Q: The target is a SnoaL-like domain-containing protein from Amycolatopsis, with this sequence: MRHTDVARAEIAELLGDLFAGFESRDWARMADLVAEKVHLDHTSLGAPAPEDLTGEEIVARWRRGLHARKKNFHLLSLPRIRVSGDRAEVAVNCYACNVLDDGLGGGVWECWGRHDISWQHTGNGWQVTAFVFTVAYTRGDERVHTHTLD

The starting minibinder is: SDEEAAEREERLNNLRAGAAAQGLDADPEIKRILELAIKSLRVLFANPKKREKAEEYLERFEDAISNGSADEFKEAYEDFKKALPFNGSI

In silico complex, binder last:
Amino acid sequence: MRHTDVARAEIAELLGDLFAGFESRDWARMADLVAEKVHLDHTSLGAPAPEDLTGEEIVARWRRGLHARKKNFHLLSLPRIRVSGDRAEVAVNCYACNVLDDGLGGGVWECWGRHDISWQHTGNGWQVTAFVFTVAYTRGDERVHTHTLD
Amino acid sequence: SDEEAAEREERLNNLRAGAAAQGLDADPEIKRILELAIKSLRVLFANPKKREKAEEYLERFEDAISNGSADEFKEAYEDFKKALPFNGSI
């Protein structure tokens, strides 16, 4: 197995762990998967600007949006993975569904789009350095998308 | 109410028209951040917890545009980014 084939296979598994962690709320695992600094760009979803966050800050952001009273599901395409030295770029289409607990008003929000996720290999393995989403379209109750408990 | 939501959507659309009438959208930076602001405000108005604060910034954007002031608009936008962090996740 070539050097880049090993890296590609490893990143594919980590990509799966990332999205499983969002669904299972495994925030400890998510903290291990992100670098100390992460570029987040959710402007296509309504964020007013891209942000440069610490790994702790991006996990806190995800935790706040994907709180315990929501259920979410992601369906990913086969990823396209390009490895160059200690860096990698992943492009993957995504369908996402969020469902808010009926006790909080209920509702469903759906999103179709593309993730562009940048990775860097450190002494601790591959970690996410950028997380960019480009929306194709959405359906449903936008209130569910931005709902937080606090 | 449906009437309040329709009024807010009309006001968002009027931001574009107002900026154009003042010649503000000739500045590529203003044109870019205007579209980001409109998109962000539309999403925030859907969230009852954020609606009042988002209304405050819509009024500031309207005022800046009415005054024809690029500086006031850019300042309001910088404040908006800090005051209303985006928590939408997928």
């Amino acid at each position: 197995m070539r050097h880049t084939d090993v890296a590609r296979a490893e990143i594919a598994e980590l990509l799966g762990d990332l999205f499983a962690g969002f669904e299972s709320r495994d925030w400890a695992r998510m903290a291990d998967l992100v670098a100390e600094k992460v570029h987040l760009d959710h402007t296509s979803l309504g964020a007013p600007a891209p942000e440069d966050l610490t790994g702790e800050e991006i996990v806190a952001r995800w935790r706040r949006g994907l709180h315990a009273r929501k259920k979410n599901f992601h369906l990913l395409s086969l990823p396209r993975i390009r490895v160059s030295g200690d860096r990698a770029e992943v492009a993957v289409n995504c369908y996402a569904c969020n469902v808010l607990d009926d006790g909080l008003g209920g509702g469903v929000w759906e999103c179709w789009g593309r993730h562009d996720i940048s990775w860097q290999h450190t002494g601790n393995g591959w970690q996410v350095t950028a997380f960019v989403f480009t929306v194709a379209y959405t359906r449903g109750d936008e209130r569910v998308h931005t709902h937080t408990l606090d | 109410s449906d009437e309040e939501a329709a009024e807010r959507e009309e006001r968002l659309n009027n931001l574009r028209a107002g900026a154009a009438a003042q010649g503000l959208d000739a500045d590529p930076e203003i044109k870019r951040i205007l579209e980001l602001a409109i998109k962000s405000l539309r999403v925030l108005f859907a969230n009852p917890k954020k609606r009042e604060k988002a209304e405050e910034y819509l009024e500031r954007f309207e005022d800046a545009i009415s005054n024809g002031s690029a500086d006031e608009f850019k300042e309001a936008y910088e404040d908006f980014k800090k005051a209303l962090p985006f928590n939408g996740s997928i």

A: Every structure and binding effect discussed here is computed, not measured.

Q: The first candidate is A46L+I65V+N87D. The binder's Ala46, in helix 2, touches target Glu142; its Ile65, in helix 3, has no steady contact; and its loop residue Asn87 meets target Arg64 and Thr148. Do these swaps weaken the interaction?

A: No, it is predicted to tighten, and this becomes the baseline. Leu46 reaches target Glu142, Arg143 and Thr146, Asp87 forms salt bridges with target Arg61 and Arg64, and Val65 stays off the interface. Broader packing and complementary charge may both help, but their effects are not separated.

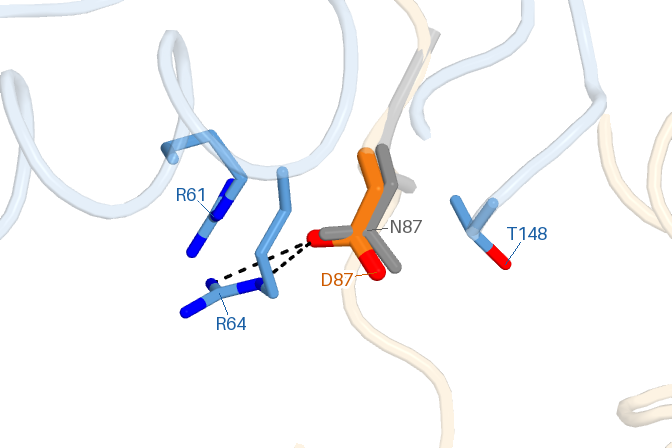
N87D near target Arg61, Arg64 and Thr148, with the old side chain gray, the new one orange and target residues blue. Each close-up shows one of several predicted models, with close polar atoms joined by dashes; the text counts only contacts that most of the models share.

Q: Binder Leu36, in helix 2, rests on target Thr43, while loop residue Ser89 touches target Leu66 and bonds through its backbone to His145. Up, down, or flat: binding after L36M+S89A?

A: Flat, in the prediction, so the baseline stays. Met36 adds target Pro48, and Ala89 adds Trp62 and a backbone hydrogen bond to Asn98. The His145 bond survives, suggesting the serine hydroxyl is dispensable.

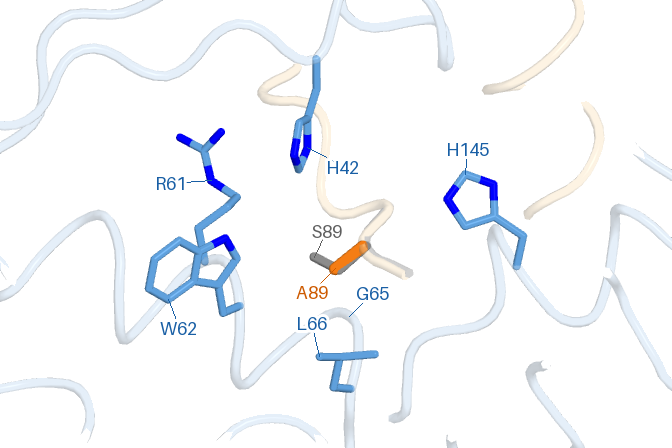
S89A near target Trp62, Leu66 and His145.

Q: Binder Lys39, in helix 2, lies against target Gly46. Judge K39Y: does binding drop?

A: No, predicted binding holds steady, and the swap is left behind. Tyr39 covers target Ser44, Leu45 and Gly46 and hydrogen-bonds to the Ser44 backbone. The contacts don't explain why this brings no gain.

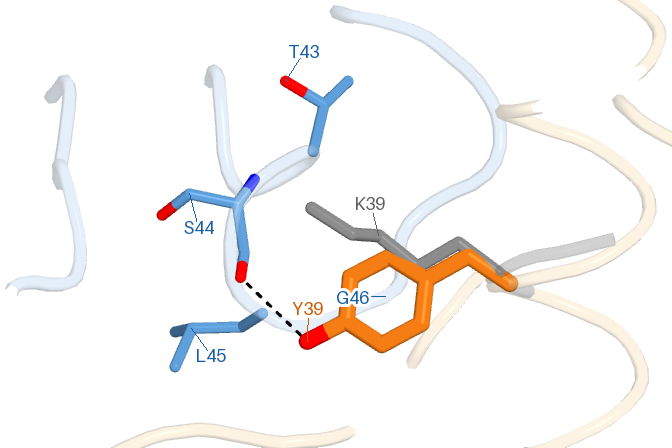
K39Y near target Ser44, Leu45 and Gly46.

Q: Binder Ser40, in helix 2, hydrogen-bonds to the target's Gly46 backbone and touches Pro48. Binder Leu46 covers target Glu142, Arg143 and Thr146, and loop residue Phe86 nestles among target His42, Leu45, Gly46, Ala47 and His145. What's the likely effect of S40E+L46I+F86L?

A: Likely a large loss in predicted binding, with no reliable placement on the target, so the baseline stands. Glutamate may crowd position 40, and leucine may fill the aromatic site poorly, but no swap can be singled out.

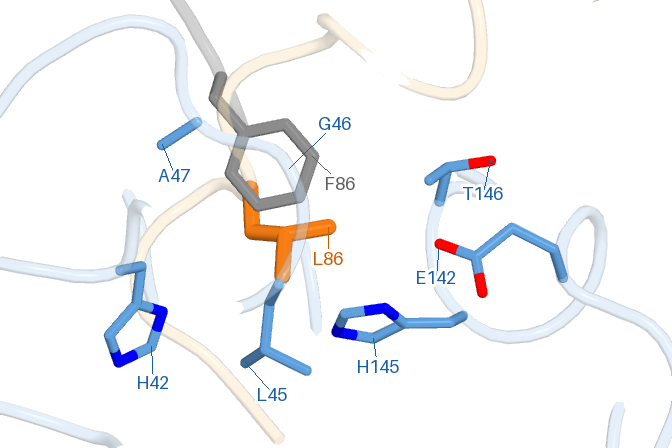
F86L near target His42, Leu45, Gly46, Ala47 and His145.

Q: Binder Lys39 touches target Gly46. In the binder's tail loop, Pro85 grazes target Arg61, and Gly88 makes a backbone hydrogen bond to target His42. Would K39N+P85F+G88R be predicted to bind weaker than the baseline, or stronger?

A: Much weaker, in the prediction, so it is dropped. Asn39 only brushes the target, Phe85 leans on target Arg61, and Arg88 bonds to target His145. Meanwhile binder Ser89 loses target Leu66 and His145, so the bulkier residues may be displacing the tail.

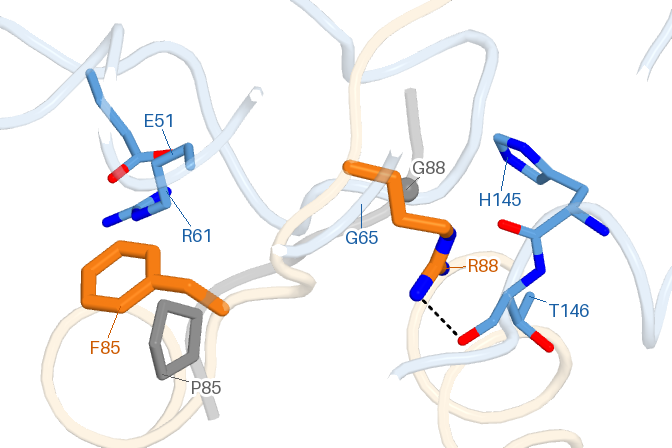
G88R and P85F near target Arg61, His145 and Thr146.

Q: Binder Lys49, in helix 3, touches target Asp150. Does K49V weaken the interaction?

A: No, the modelled interaction is essentially unaffected, and the baseline is unchanged. Val49 still meets target Asp150, so lysine's positive charge seems to contribute little despite the acidic neighbor.

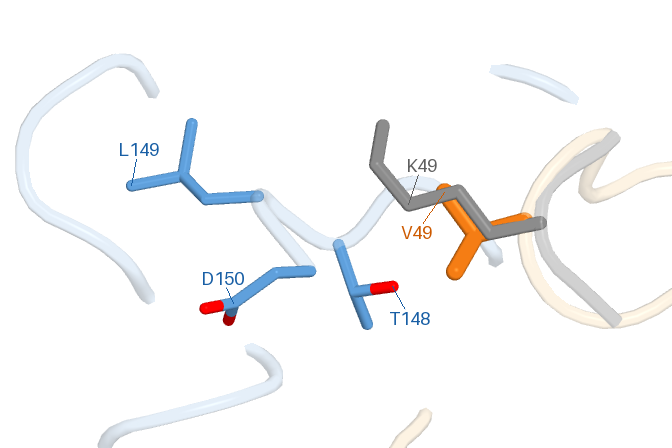
K49V near target Thr148, Leu149 and Asp150.

Q: Take the same Lys49, against target Asp150. Up, down, or flat: binding after K49H?

A: Up, by prediction, and His49 joins the baseline. It keeps target Asp150, adds Leu149 and hydrogen-bonds to the Thr148 backbone. A compact ring that both packs and bonds plausibly suits the target's end better than lysine or valine.

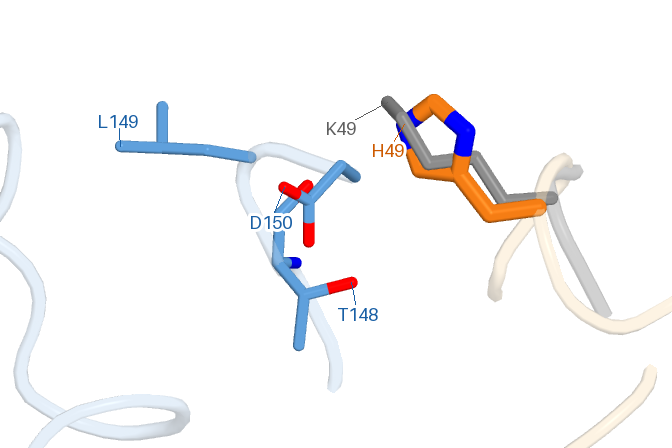
K49H near target Thr148, Leu149 and Asp150.

Q: Binder Leu36 touches target Thr43, and Lys81, in helix 4, touches target Pro48 and Ala49. The binder's terminal Ile90 sits among target Leu45, Ala96, Trp109, His115 and Phe133. Judge L36R+K81L+I90E: does binding drop?

A: Yes, predicted binding drops sharply, no dependable complex emerges, and the swaps are discarded. Burying glutamate in a largely hydrophobic pocket is a plausible cause, though the other swaps may contribute.

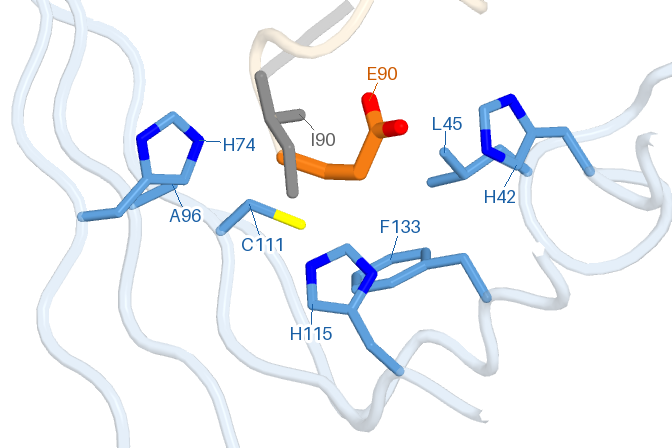
I90E near target Leu45, Ala96, His115 and Phe133.

Q: Binder Ser89 touches target Leu66, with a backbone bond to His145. What's the likely effect of S89N?

A: Likely no real change in computed binding, so serine stays. Asn89 keeps both interactions and adds target Trp62, while binder His49 loses its bond to target Thr148. The backbone at 89 may matter more than the side chain.

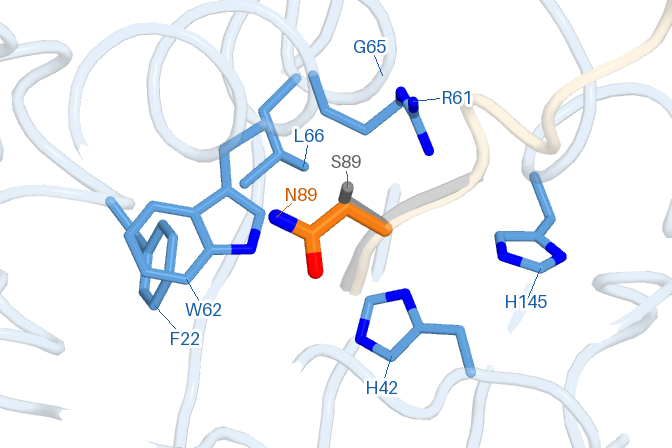
S89N near target Trp62, Leu66 and His145.

Q: Binder Ser40 meets target Gly46 and Pro48; Tyr77, in helix 4, hydrogen-bonds to that proline's backbone; and Ile90 occupies the target pocket. Would S40T+Y77A+I90E be expected to bind weaker or stronger?

A: Far weaker, as modelled, and it is set aside without a trustworthy bound structure. Alanine cannot make the tyrosine's bond, threonine adds a branch, and glutamate again brings charge to the pocket. Any could be responsible.

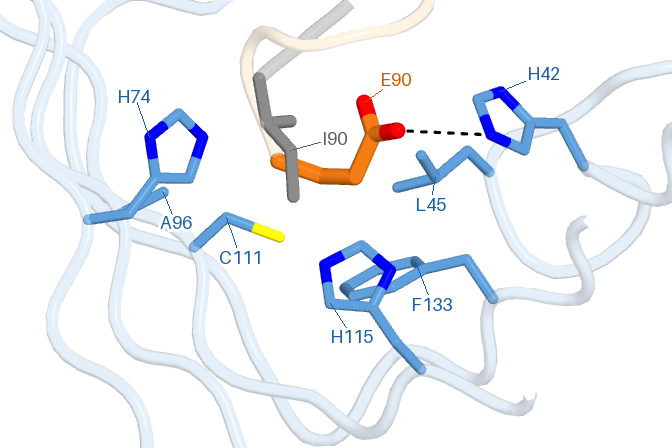
I90E near target Leu45, His74, Ala96 and Phe133.

Q: Binder Gly88 bonds through its backbone to target His42. Does G88L weaken the interaction?

A: Yes, it is predicted to weaken it, so glycine remains. Leu88 packs against target Leu40, His42, Ile58, Arg61 and Trp62, but the His42 hydrogen bond goes. Binder Phe86 also loses target His145, and binder Asp87 its bridge to Arg61. Accommodating leucine apparently disturbs its neighbors.

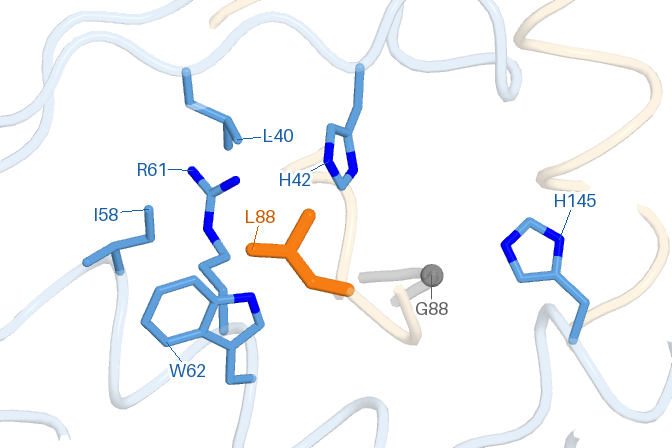
G88L near target Leu40, His42, Ile58, Arg61 and Trp62.

Q: Binder Leu46 spans target Glu142, Arg143 and Thr146, while loop residue Leu84 skims target Pro48. Up, down, or flat: binding after L46A+L84F?

A: Far down, in the prediction, so neither is kept. Ala46 reaches only target Glu142, and Phe84 still just skims Pro48. Binder Asn47 and His49 lose their bonds to target Thr148, suggesting leucine braces this region, although L84F may share the blame.

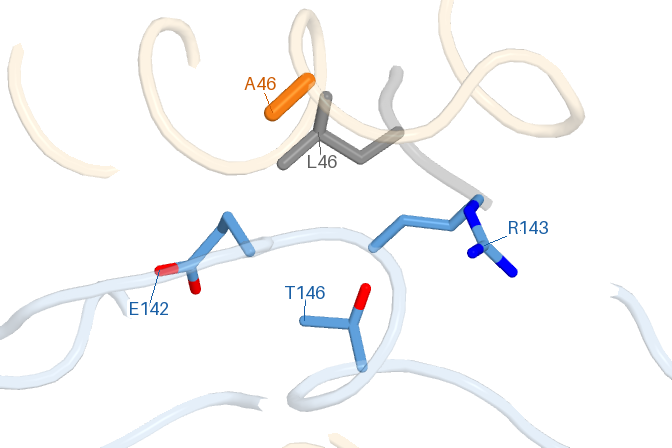
L46A near target Glu142, Arg143 and Thr146.

Q: Binder Ser40 bonds to the target's Gly46 backbone and touches Pro48. Judge S40T alone: does binding drop?

A: Yes, modelled binding falls steeply, and the baseline holds. Thr40 keeps both interactions, but binder Leu36 loses target Thr43, and binder Val43 loses target Gly46. The extra methyl probably nudges helix 2 away from the target loop.

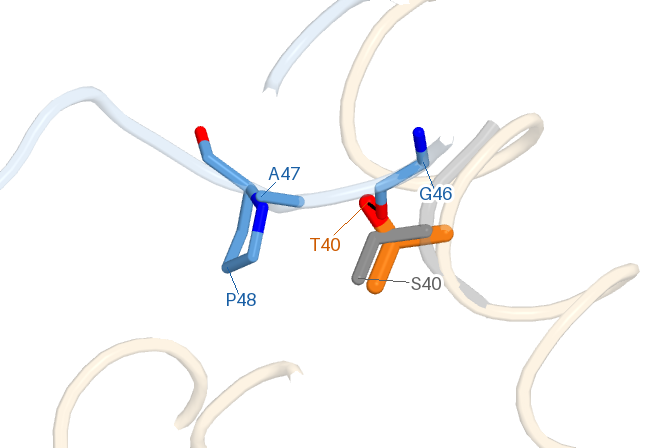
S40T near target Gly46, Ala47 and Pro48.

Q: Binder Phe86 packs against target His42, Leu45, Gly46, Ala47 and His145, with a backbone bond to Arg61. What's the likely effect of F86S?

A: Likely a severe loss in predicted binding, with no convincing bound arrangement, so phenylalanine stays. Small, polar serine cannot replace the ring's broad surface, and this lone swap points to Phe86 as an anchor.

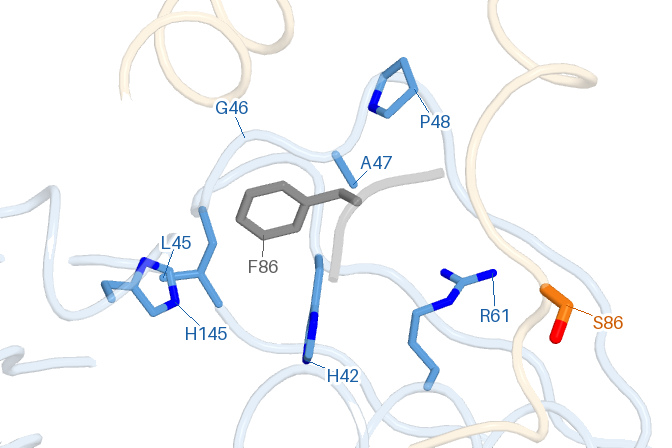
F86S laid onto the earlier design's pose, near target His42, Leu45, Gly46, Ala47 and His145.

Q: Binder Asp87 forms salt bridges with target Arg61 and Arg64, touches Thr148 and shares a backbone bond with Gly65. Would D87A be predicted to bind weaker or stronger?

A: Probably neither; the predictions are roughly equal, and Asp87 stays. Ala87 gives up the bridges but keeps the target Arg64 packing and Gly65 bond. The charge pairing therefore seems optional, perhaps because water competes for it.

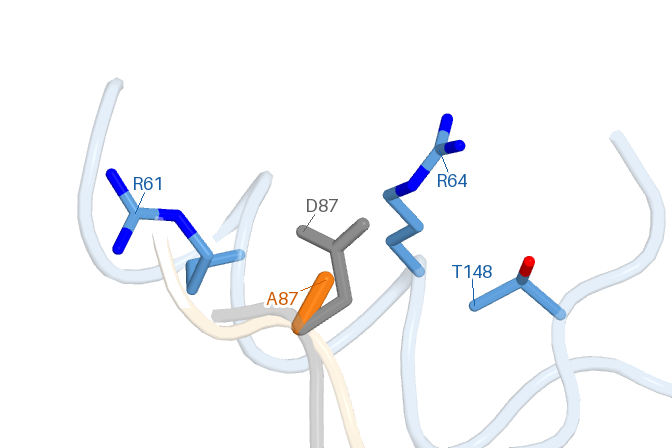
D87A near target Arg61, Arg64 and Thr148.

Q: Binder Ser40 meets target Gly46 and Pro48, and binder Lys81 meets target Pro48 and Ala49. Does S40L+K81V weaken the interaction?

A: Yes, heavily in the prediction, which finds no credible docking, so the pair is dropped. Leucine is probably too big where even threonine is costly, though valine's part is unresolved.

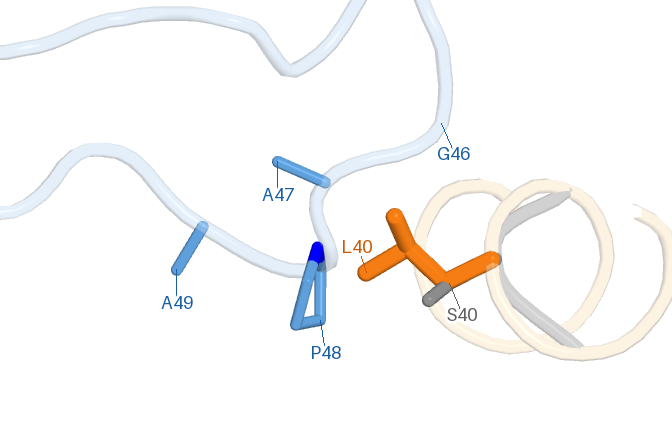
S40L laid onto the earlier design's pose, near target Gly46, Ala47, Pro48 and Ala49.

Q: Binder Lys81 touches target Pro48 and Ala49, binder Gly88 bonds to target His42, and binder Ser89 meets target Leu66 and His145. Up, down, or flat: binding after K81R+G88P+S89F?

A: Flat, as computed, leaving the baseline in place. Arg81 keeps lysine's contacts, Pro88 trades the His42 bond for packing on target His145 and Thr146, and Phe89 adds target Phe22, His42, Trp62 and Phe131. Binder Phe86 loses target His145, so gains and losses may cancel.

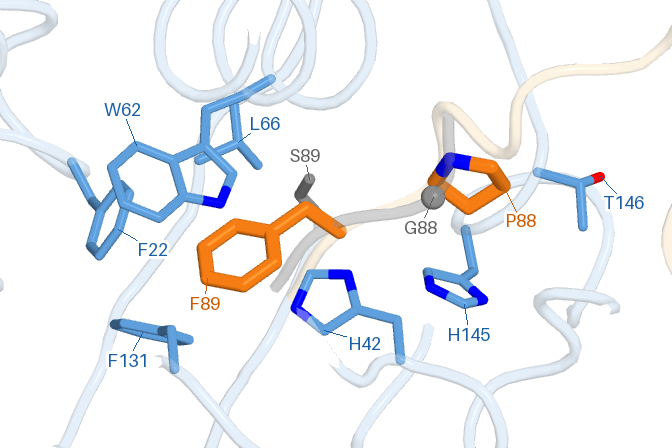
S89F and G88P near target Phe22, Trp62, Phe131, His145 and Thr146.

Q: Binder Ser40 has its bond to target Gly46, and both it and binder Lys81 touch target Pro48, with the lysine also reaching Ala49. Judge S40A+K81A: does binding drop?

A: No, predicted binding climbs, making this the baseline. Both alanines touch target Pro48, binder Tyr77 now packs there too, and binder Ser89 bonds to target Lys70. Ser40's hydrogen bond is gone, as is binder His49's to target Thr148. Smaller side chains may seat the helices better around the proline, though neither swap is tested alone.

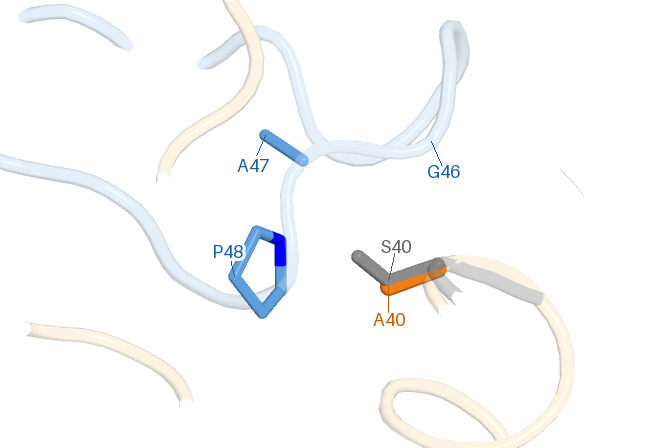
S40A near target Gly46, Ala47 and Pro48.

Q: Binder Ala40 touches target Pro48, binder Leu46 covers target Glu142, Arg143 and Thr146, and binder Asp87 bridges to target Arg64. What's the likely effect of A40S+L46A+D87N?

A: Likely a large loss in modelled binding, so these reversions are not kept. Ser40 regains its bond to target Gly46, Asn87 lacks the salt bridge, and Ala46 reaches only target Glu142. Binder Asn47 again loses its bond to target Thr148. Since position 87 tolerates losing its charge, I suspect the missing leucine most, without proof.

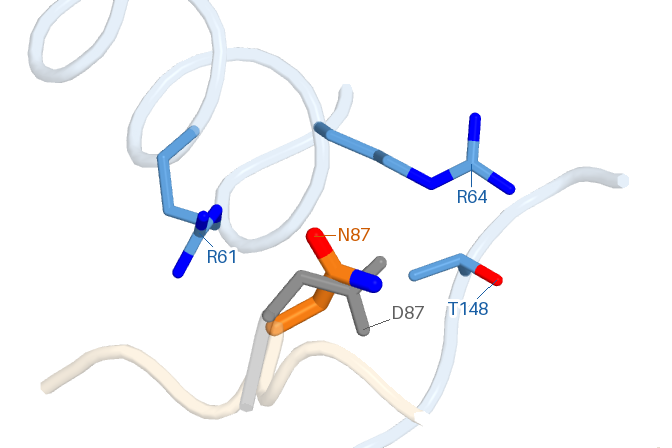
D87N near target Arg61, Arg64 and Thr148.

Q: Which design is best overall?

A: The one carrying S40A+A46L+K49H+I65V+K81A+N87D. It is predicted to bind far better than the start, with a confidently modelled interface: SDEEAAEREERLNNLRAGAAAQGLDADPEIKRILELAIKALRVLFLNPHKREKAEEYLERFEDAVSNGSADEFKEAYEDFAKALPFDGSI

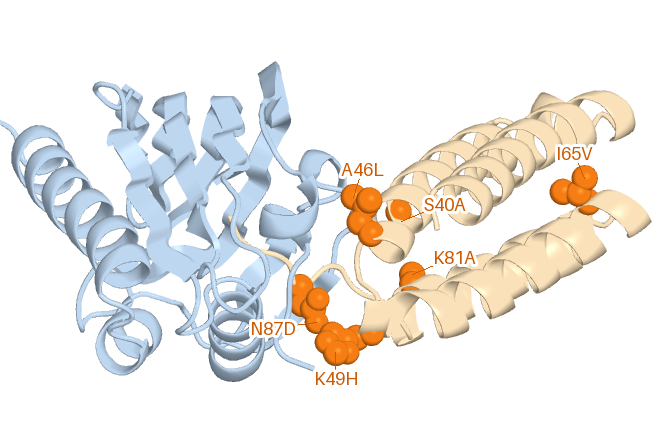
The final complex, with the target pale blue, the binder pale orange and side chains that differ from the start as orange spheres.

Q: What does this target want from a binder?

A: The predictions favor a tail loop anchored by aromatic Phe86 against target His42, Leu45 and His145. They also favor hydrophobic Ile90, which finishes against target Phe22, Trp62 and Phe131, though that evidence comes only from combined swaps.

Around target Pro48, they favor alanines at binder positions 40 and 81, alongside Tyr77 and Phe80. Toward the target's end, they favor Leu46 across Glu142, Arg143 and Thr146, with histidine at binder position 49 beside target Asp150. Binder positions 39, 87 and 89 tolerate some variety, and glycine remains a sound choice at 88.

They argue against anything larger than serine at 40, a small polar residue at 86, leucine at 88 and, less certainly, alanine at 46 or a negative side chain at 90. Added contacts alone do not ensure better predicted binding, particularly when neighboring residues lose theirs.